The target was a transcriptional regulator with an XRE-family HTH domain, from Bacillaceae.

Target sequence: MTMMVPSNLQRLRLAHNVTRLSMAKSLGITPQAYGNYENGRRQPNLTVLCKLADQFNVTLDELVGRTLQTRTSPSKGHFLHTGQLNENDVSKVSDFIDTLHRQSHYVDQNAVSS

Starting nanobody, numbered sequentially along the chain: QVQLQESGGGLVQAGGSLRLSCTTSGLTFSNYAGSWFRQAPGEEREFVGAINSRGDLTDYADSVKGRFTISRDNAKNTFYLQMNSLKTEDTAVYYCAALRVLATGYGNILEYWGQGTQVTVSS

This is the structural model for those sequences.
């Protein structure tokens, strides 16, 4: 899989309505130094990648263009934001997801397809 | 169902101009940034340029700066790519994409791609 970090930086920055100048200020570097990440002349190190992912509110995988496949099915995954839930309530959410997956319309659909 | 459809491709002589359109449906267009990519046979997909959701910020690959202009019309749910001073090396399949990052939490990019339109620049 080809990594597309320079173009993803440009697209994500524009998706946040941010100029190169403003982005560089947030990273504590010059606009030219930031521009070198976007034109591919310099590769950001892991620390910089993490700062960029945080600034853009995306995962590192999304930032670098990496797609992960699930063990059970090659399908789009969804992420649930559980950061305000305690560990007990996260467990309840997980159990409910498992319950839904066992419902007959998902089982019947999978059995017919397999 | 979200759909992006490119149109306006074709054969053009070097030095000529062409305008591509990317008509979208099934999304709230004003929330999406747009971008154009291109891919020549045997090459990796190359970034051409992007435009933010408001239309007031654009960015371009160095190879097309000054020749290509990206715009959008939110009333028509359409992105545009105006290509001027075309060169034979601009020959490629051109793809549009729409991208939105959800504001809460991590890991929610909404991204959609068109099927592509062929642009051929002859000498």
């Amino acid at each position: 899989m080809t990594m597309m970090v320079p173009s993803n930086l440009q697209r994500l920055r524009l998706a946040h309505n941010v100029t190169r100048l403003s982005m560089a200020k947030s990273l504590g570097i010059t606009p030219q130094a930031y521009g070198n990440y976007e034109n591919g002349r310099r590769q950001p190190n892991l620390t910089v990648l993490c700062k960029l992912a945080d600034q853009f509110n995306v995962t590192l995988d999304e930032l670098v263009g990496r797609t992960l496949q699930t063990r059970t099915s090659p399908s789009k995954g969804h992420f649930l934001h559980t950061g305000q839930l305690n560990e007990n309530d996260v467990s309840k959410v997980s159990d409910f997801i498992d319950t839904l997956h066992r419902q007959s319309h998902y089982v019947d659909q999978n059995a017919v397809s397999s | 169902q979200v759909q992006l459809q490119e149109s306006g491709g074709g054969l053009v002589q070097a030095g000529g101009s062409l305008r591509l359109s990317c008509t979208t449906s099934g999304l709230t267009f004003s929330n999406y940034a747009g971008s154009w990519f291109r891919q020549a046979p045997g090459e990796e997909r190359e970034f051409v340029g992007a435009i933010n959701s408001r239309g007031d910020l654009t960015d371009y690959a160095d190879s097309v700066k000054g020749r290509f202009t990206i715009s959008r019309d939110n009333a028509k749910n359409t992105f545009y790519l105006q290509m001027n001073s075309l060169k034979t090396e601009d020959t490629a399949v051109y793809y549009c994409a729409a991208l939105r990052v959800l504001a809460t939490g991590y890991g929610n990019i909404l991204e959609y791609w068109g099927q592509g339109t062929q642009v051929t620049v002859s000498s």

All structures and binding effects described here were computed rather than measured and, however plausible, remain predictions.

## Variant 1: L57G, L99Q, Y106H

The interaction made by the L57G, L99Q, Y106H variant was predicted to be far weaker than that of the starting design, which was retained. Originally, L57 in CDR2 lay against target L14, N17, V18 and T19, while in CDR3, L99 met target R11 and Y106 met target N57 and V58. No reliable binding mode emerged, perhaps because all three edits reduced nonpolar surface.

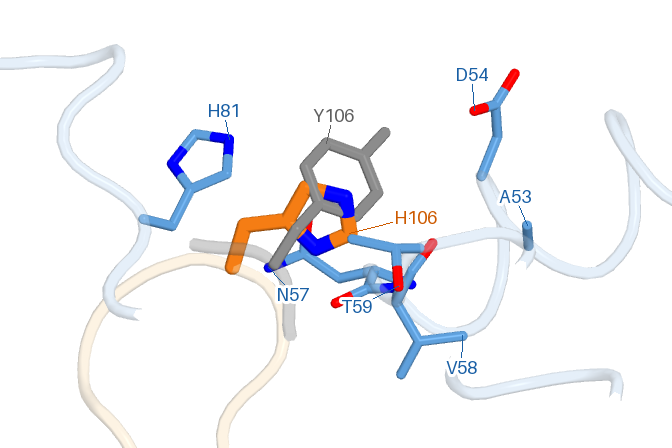
Y106H near target N57, V58 and T59, with the old side chain gray, the new one orange and target residues blue. These views use one predicted model apiece and draw its polar contacts as dashes; the text follows the consensus of the predictions, so the two can differ.

## Variant 2: S53N, V101W, A103S

Following S53N, V101W and A103S, the modelled complex was less stable than the best design so far. N53 in CDR2 gained a hydrogen bond to target N17. In CDR3, W101 kept contact with target H16 but exchanged target V58 for N57 and a hydrogen bond to the F56 backbone, while S103 made no lasting contact. Binder I109 lost its backbone hydrogen bond to target E62, suggesting that the bulky tryptophan may have shifted the loop.

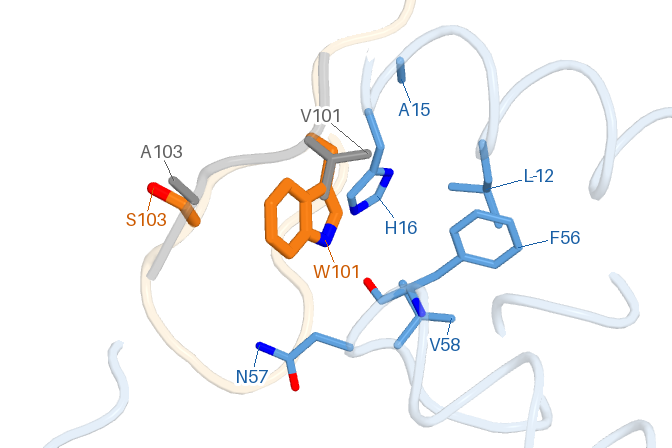
V101W and A103S beside target H16, F56, N57 and V58.

## Variant 3: S35P, S53V, G105E

S35P, S53V and G105E were predicted to reduce binding sharply, leaving the nanobody's placement uncertain. S35 in CDR1 had rested against target R11, S53 had grazed target N17, and the backbone of G105 in CDR3 had hydrogen-bonded to target N57. Introducing proline and replacing glycine both restrict the backbone, and either could have distorted the binding surface.

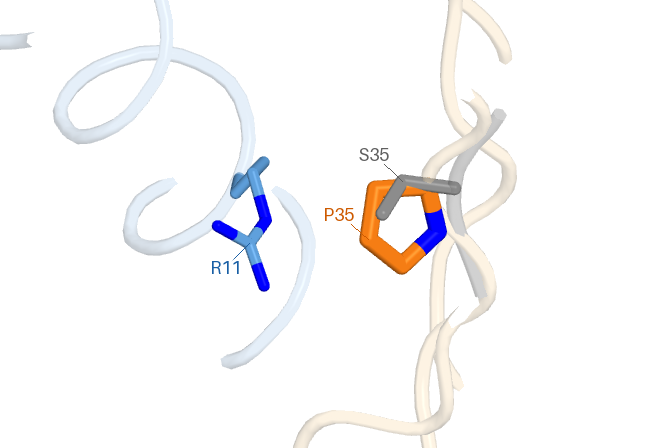
S35P beside target R11, overlaid on the earlier pose.

## Variant 4: N52D, Y112W

The interaction made by the N52D, Y112W variant lost much of its computed strength and had no dependable geometry. N52 in CDR2 had contacted target L14 and hydrogen-bonded to target N17, whereas Y112 in CDR3 had no stable contact. Aspartate lacks the amide's hydrogen-bond donor and puts a charge beside a leucine, making it the likelier cause.

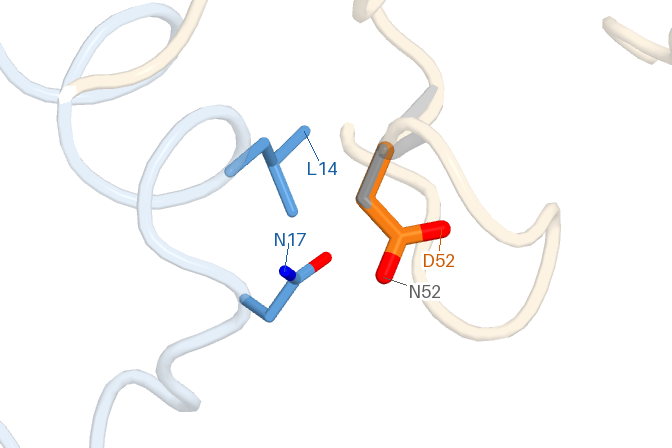
N52D beside target L14 and N17, overlaid on the earlier pose.

## Variant 5: S35K, A50P, L99R

Following S35K, A50P and L99R, the complex was predicted to be much less stable, and its arrangement was unresolved. Binder S35 and L99 had both touched target R11, so the new positive charges probably faced repulsion. Proline at position 50 of CDR2, where alanine had brushed target L14, may also have disturbed the strand.

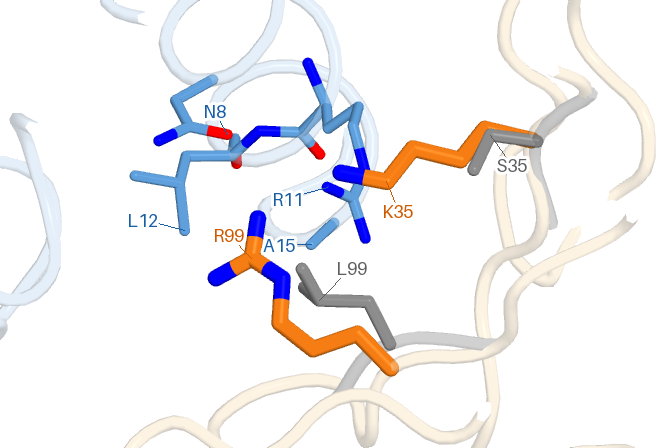
L99R and S35K near target R11 and A15, overlaid on the earlier pose.

## Variant 6: L57Y, I109N

L57Y and I109N greatly reduced predicted binding, and no trustworthy pose remained. I109 in CDR3 had nestled against target L12, V58 and E62, a partly hydrophobic patch poorly suited to asparagine. Tyrosine may also have been too large for the leucine's place beside target V18 and T19.

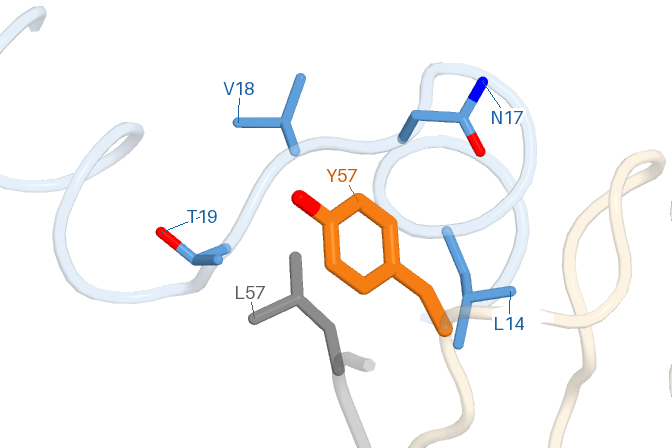
L57Y beside target L14, N17, V18 and T19.

## Variant 7: L110K, Y112W

The interaction made by the L110K, Y112W variant was predicted to gain strength, and it became the best design so far. Neither CDR3 position held a steady target contact before or after, so direct contacts did not explain the gain. The loop may have settled differently: binder Y106 now reached target T59, and binder N108 formed hydrogen bonds to the target N57 backbone and, through its own backbone, to target E62.

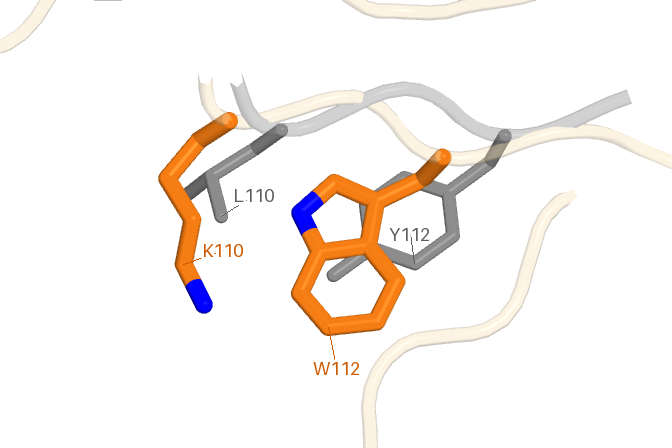
L110K and Y112W, with no target residue near enough to be drawn.

## Variant 8: A33N, L57V

Following A33N and L57V, the modelled complex was far less stable than variant 7 and could not be placed reliably. A33 in CDR1 had sat against target A15, a pairing of methyl groups with presumably little room for an amide. The shorter valine may not have spanned the target surface from L14 to T19.

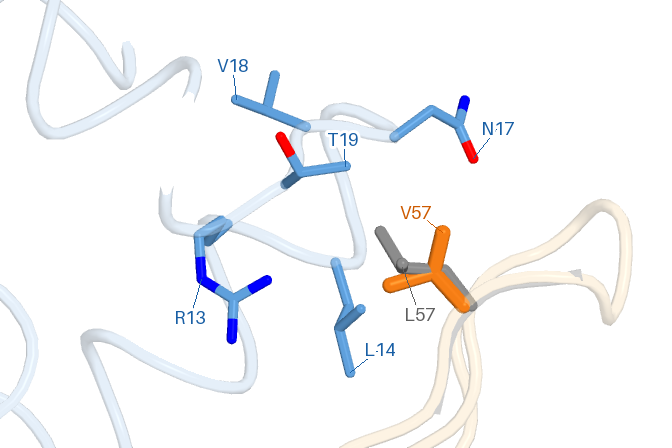
L57V near target L14, N17, V18 and T19, overlaid on the earlier pose.

## Variant 9: R54L, L57W

R54L and L57W were expected to reduce binding severely, with no clear docking arrangement. Both CDR2 residues had lain against target N17. Leucine shortened the reach of position 54, while tryptophan may have crowded the site that L57 had filled.

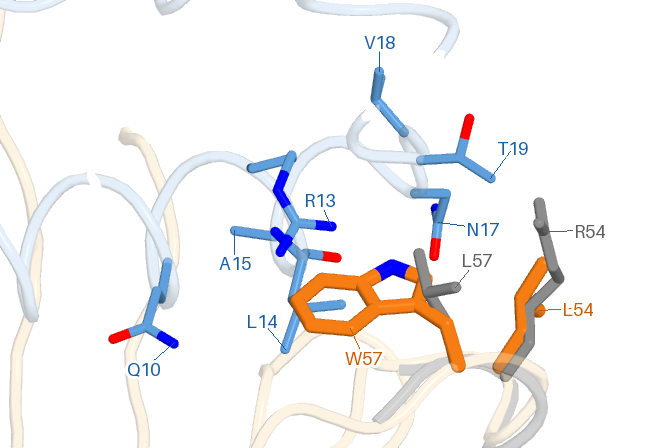
L57W and R54L around target N17, V18 and T19, overlaid on the earlier pose.

## Variant 10: S53V, D59E, G107D

The interaction made by the S53V, D59E, G107D variant was computed to be much weaker, with its geometry undetermined. D59 in CDR2 had hydrogen-bonded to target Q10 and formed salt bridges with target R13 and R20, and glutamate preserved that charge. More plausible causes were valine beside polar target N17, or an acid at CDR3 position 107, where glycine had skimmed target T59 and E62.

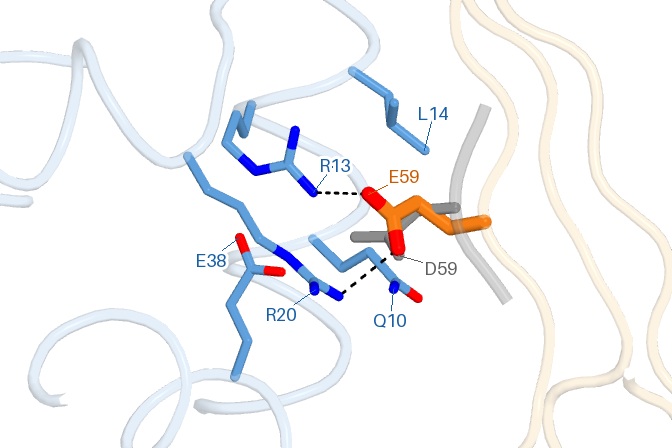
D59E among target Q10, R13, R20 and E38.

## Variant 11: A33G, S35M

Following A33G and S35M, the complex was predicted to be far less stable and lacked a credible pose. Glycine removed the CDR1 methyl group that had met target A15, while methionine placed a long, nonpolar side chain where a small, polar one had adjoined target R11. Either could have spoiled the fit against this helix.

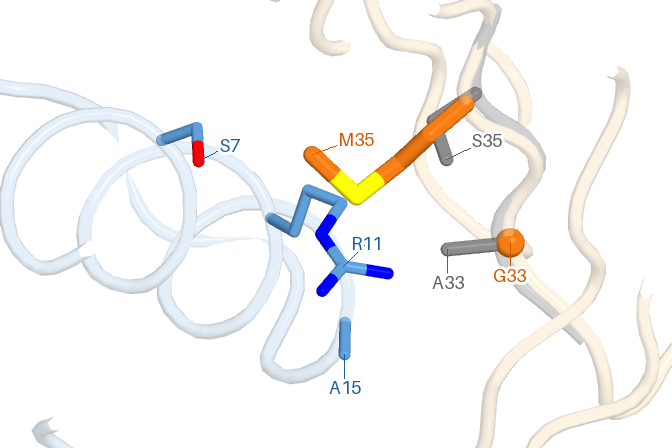
S35M and A33G near target R11 and A15, overlaid on the earlier pose.

## Variant 12: A50G, L57F

A50G and L57F strongly reduced computed binding, and the new contacts could not be established. Binder A50 had only lightly touched target R11 and L14, whereas L57 had covered target L14 and N17 to T19. Both smaller and aromatic replacements of L57 had now accompanied large losses, suggesting that shape mattered more than hydrophobicity alone.

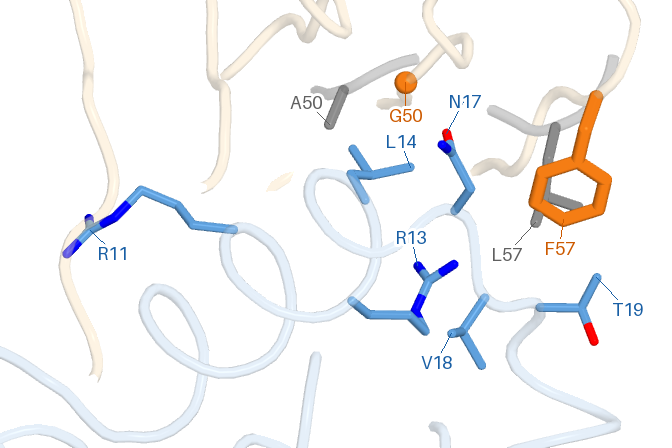
L57F and A50G near target R11, L14, N17, V18 and T19.

## Variant 13: D59E, A103P

The interaction made by the D59E, A103P variant gained predicted strength over variant 7, making it the best design so far. E59 kept the hydrogen bond to target Q10 and the salt bridges to target R13 and R20, and the longer side chain also met target L14, although like-charged target E38 remained close. P103 gave up a backbone hydrogen bond to target N57 but may have stiffened CDR3. Elsewhere, binder S53 gained a hydrogen bond to target N17, while framework F37, E44 and F47 lost packing against target S7, T2 and Q10, respectively. Neither edit could be credited alone.

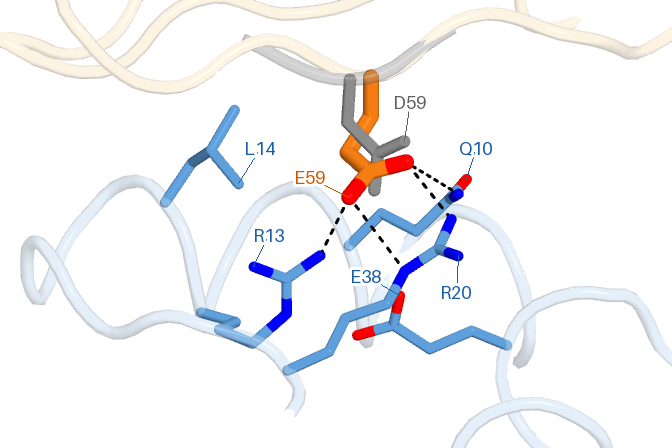
D59E among target Q10, R13, L14, R20 and E38.

## Variant 14: R54D, L57F, I109L

Following R54D, L57F and I109L, the modelled complex was much less stable than variant 13, with no well-defined pose. The CDR2 edits reversed a charge beside target N17 and again put a ring in place of L57. In CDR3, I109 had contacted target M1, L12, V58 and E62; leucine kept its hydrophobicity but changed its branching, to unknown effect.

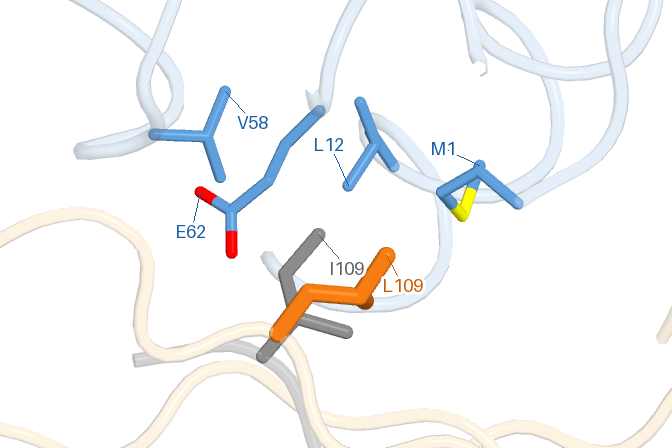
I109L near target M1, L12, V58 and E62, overlaid on the earlier pose.

## Variant 15: N52D, T104K

N52D and T104K were predicted to reduce binding greatly. D52 still touched target L14 and N17 but no longer hydrogen-bonded to the latter, while K104 in CDR3, like the threonine, only grazed target N57. Binder E59 lost its hydrogen bond to target Q10 and L99 its contact with target R11, although F47 regained contact with target Q10. Together with variant 4, this suggested that position 52 needed its neutral amide.

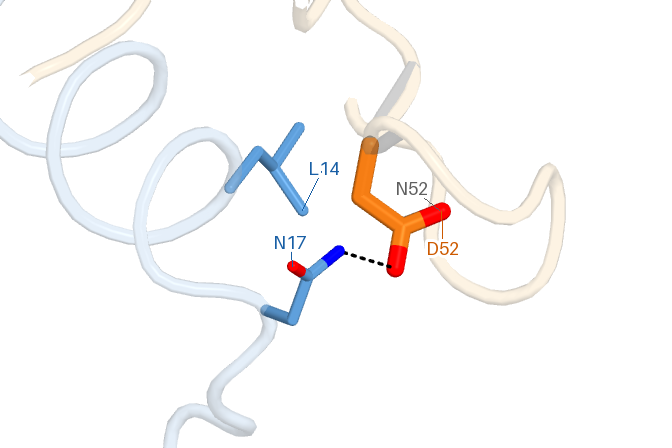
N52D beside target L14 and N17, with the old binder overlaid on the new pose.

## Variant 16: S53T, E59H, N108S

The interaction made by the S53T, E59H, N108S variant lost much of its predicted strength, and its pose was uncertain. Threonine kept a hydroxyl available for target N17, and N108 had by then only brushed target E62 and H81. Histidine, however, could not reproduce the salt bridges from E59 to target R13 and R20, which offered the most likely explanation.

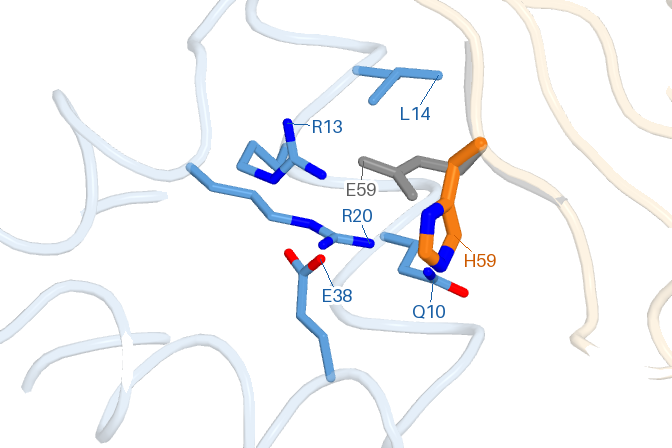
E59H among target Q10, R13, R20 and E38, overlaid on the earlier pose.

## Variant 17: S35N, S53T, T104K

Following S35N, S53T and T104K, the complex was predicted to be more stable than variant 13, and all three edits were kept. N35 preserved the packing and hydrogen bond that serine by then made with target R11. T53 bonded to target N17 through both side chain and backbone, a possible source of the gain. K104 remained marginal to target N57, and binder F37 lost contact with target M4. The result also suggested that T104K and S53T had not been the main liabilities in variants 15 and 16.

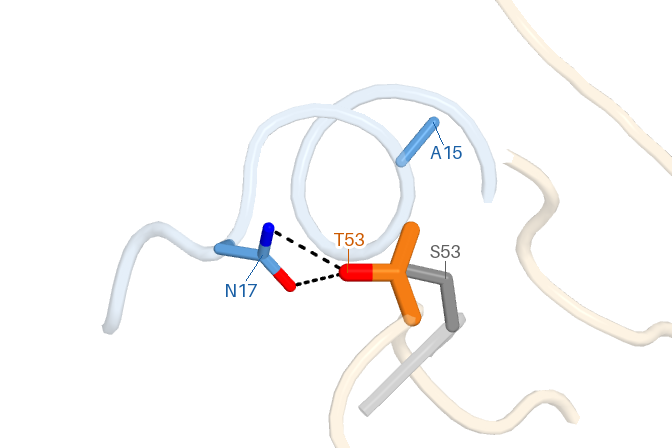
S53T beside target A15 and N17.

## What the predictions favored

Variant 17 was the best design overall, carrying S35N, S53T, D59E, A103P, T104K, L110K and Y112W. Its interface was modelled with confidence, and its predicted binding far exceeded that of the starting design.

Final sequence: QVQLQESGGGLVQAGGSLRLSCTTSGLTFSNYAGNWFRQAPGEEREFVGAINTRGDLTEYADSVKGRFTISRDNAKNTFYLQMNSLKTEDTAVYYCAALRVLPKGYGNIKEWWGQGTQVTVSS

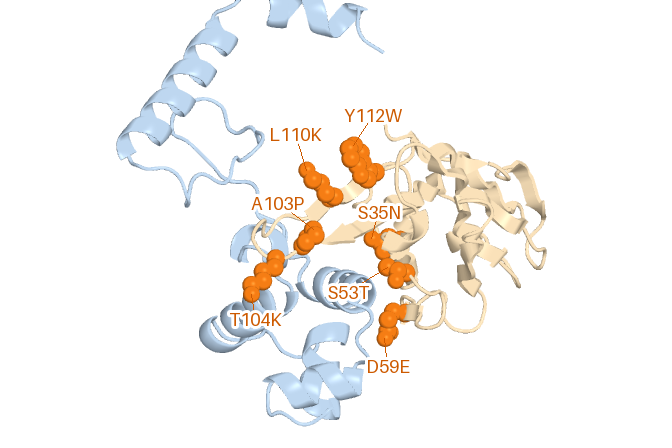
The final complex, with the target pale blue, the binder pale orange and side chains that differ from the start as orange spheres.

Because edits always came in groups, the preferences at individual positions remained inferences. Around target R11, the predictions favored a small, neutral, polar residue at binder position 35 together with L99, supported by the unedited F37, F47 and salt-bridging E111. Target A15 suited alanine at binder position 33. Target N17 favored an amide at binder position 52 and a hydroxyl at 53, with R54 alongside and L57 extending over target V18 and T19. Target R13 and R20 called for an acid at binder position 59, while aliphatic V101 and I109 in CDR3 covered target V58.

The predictions disfavored positive charge or bulk at binder position 35, aspartate at 52, loss of the acid at 59, and every replacement tried for A33, A50, R54, L57, L99 and I109. CDR3 positions with little direct contact, namely 103, 104, 110 and 112, were more accommodating.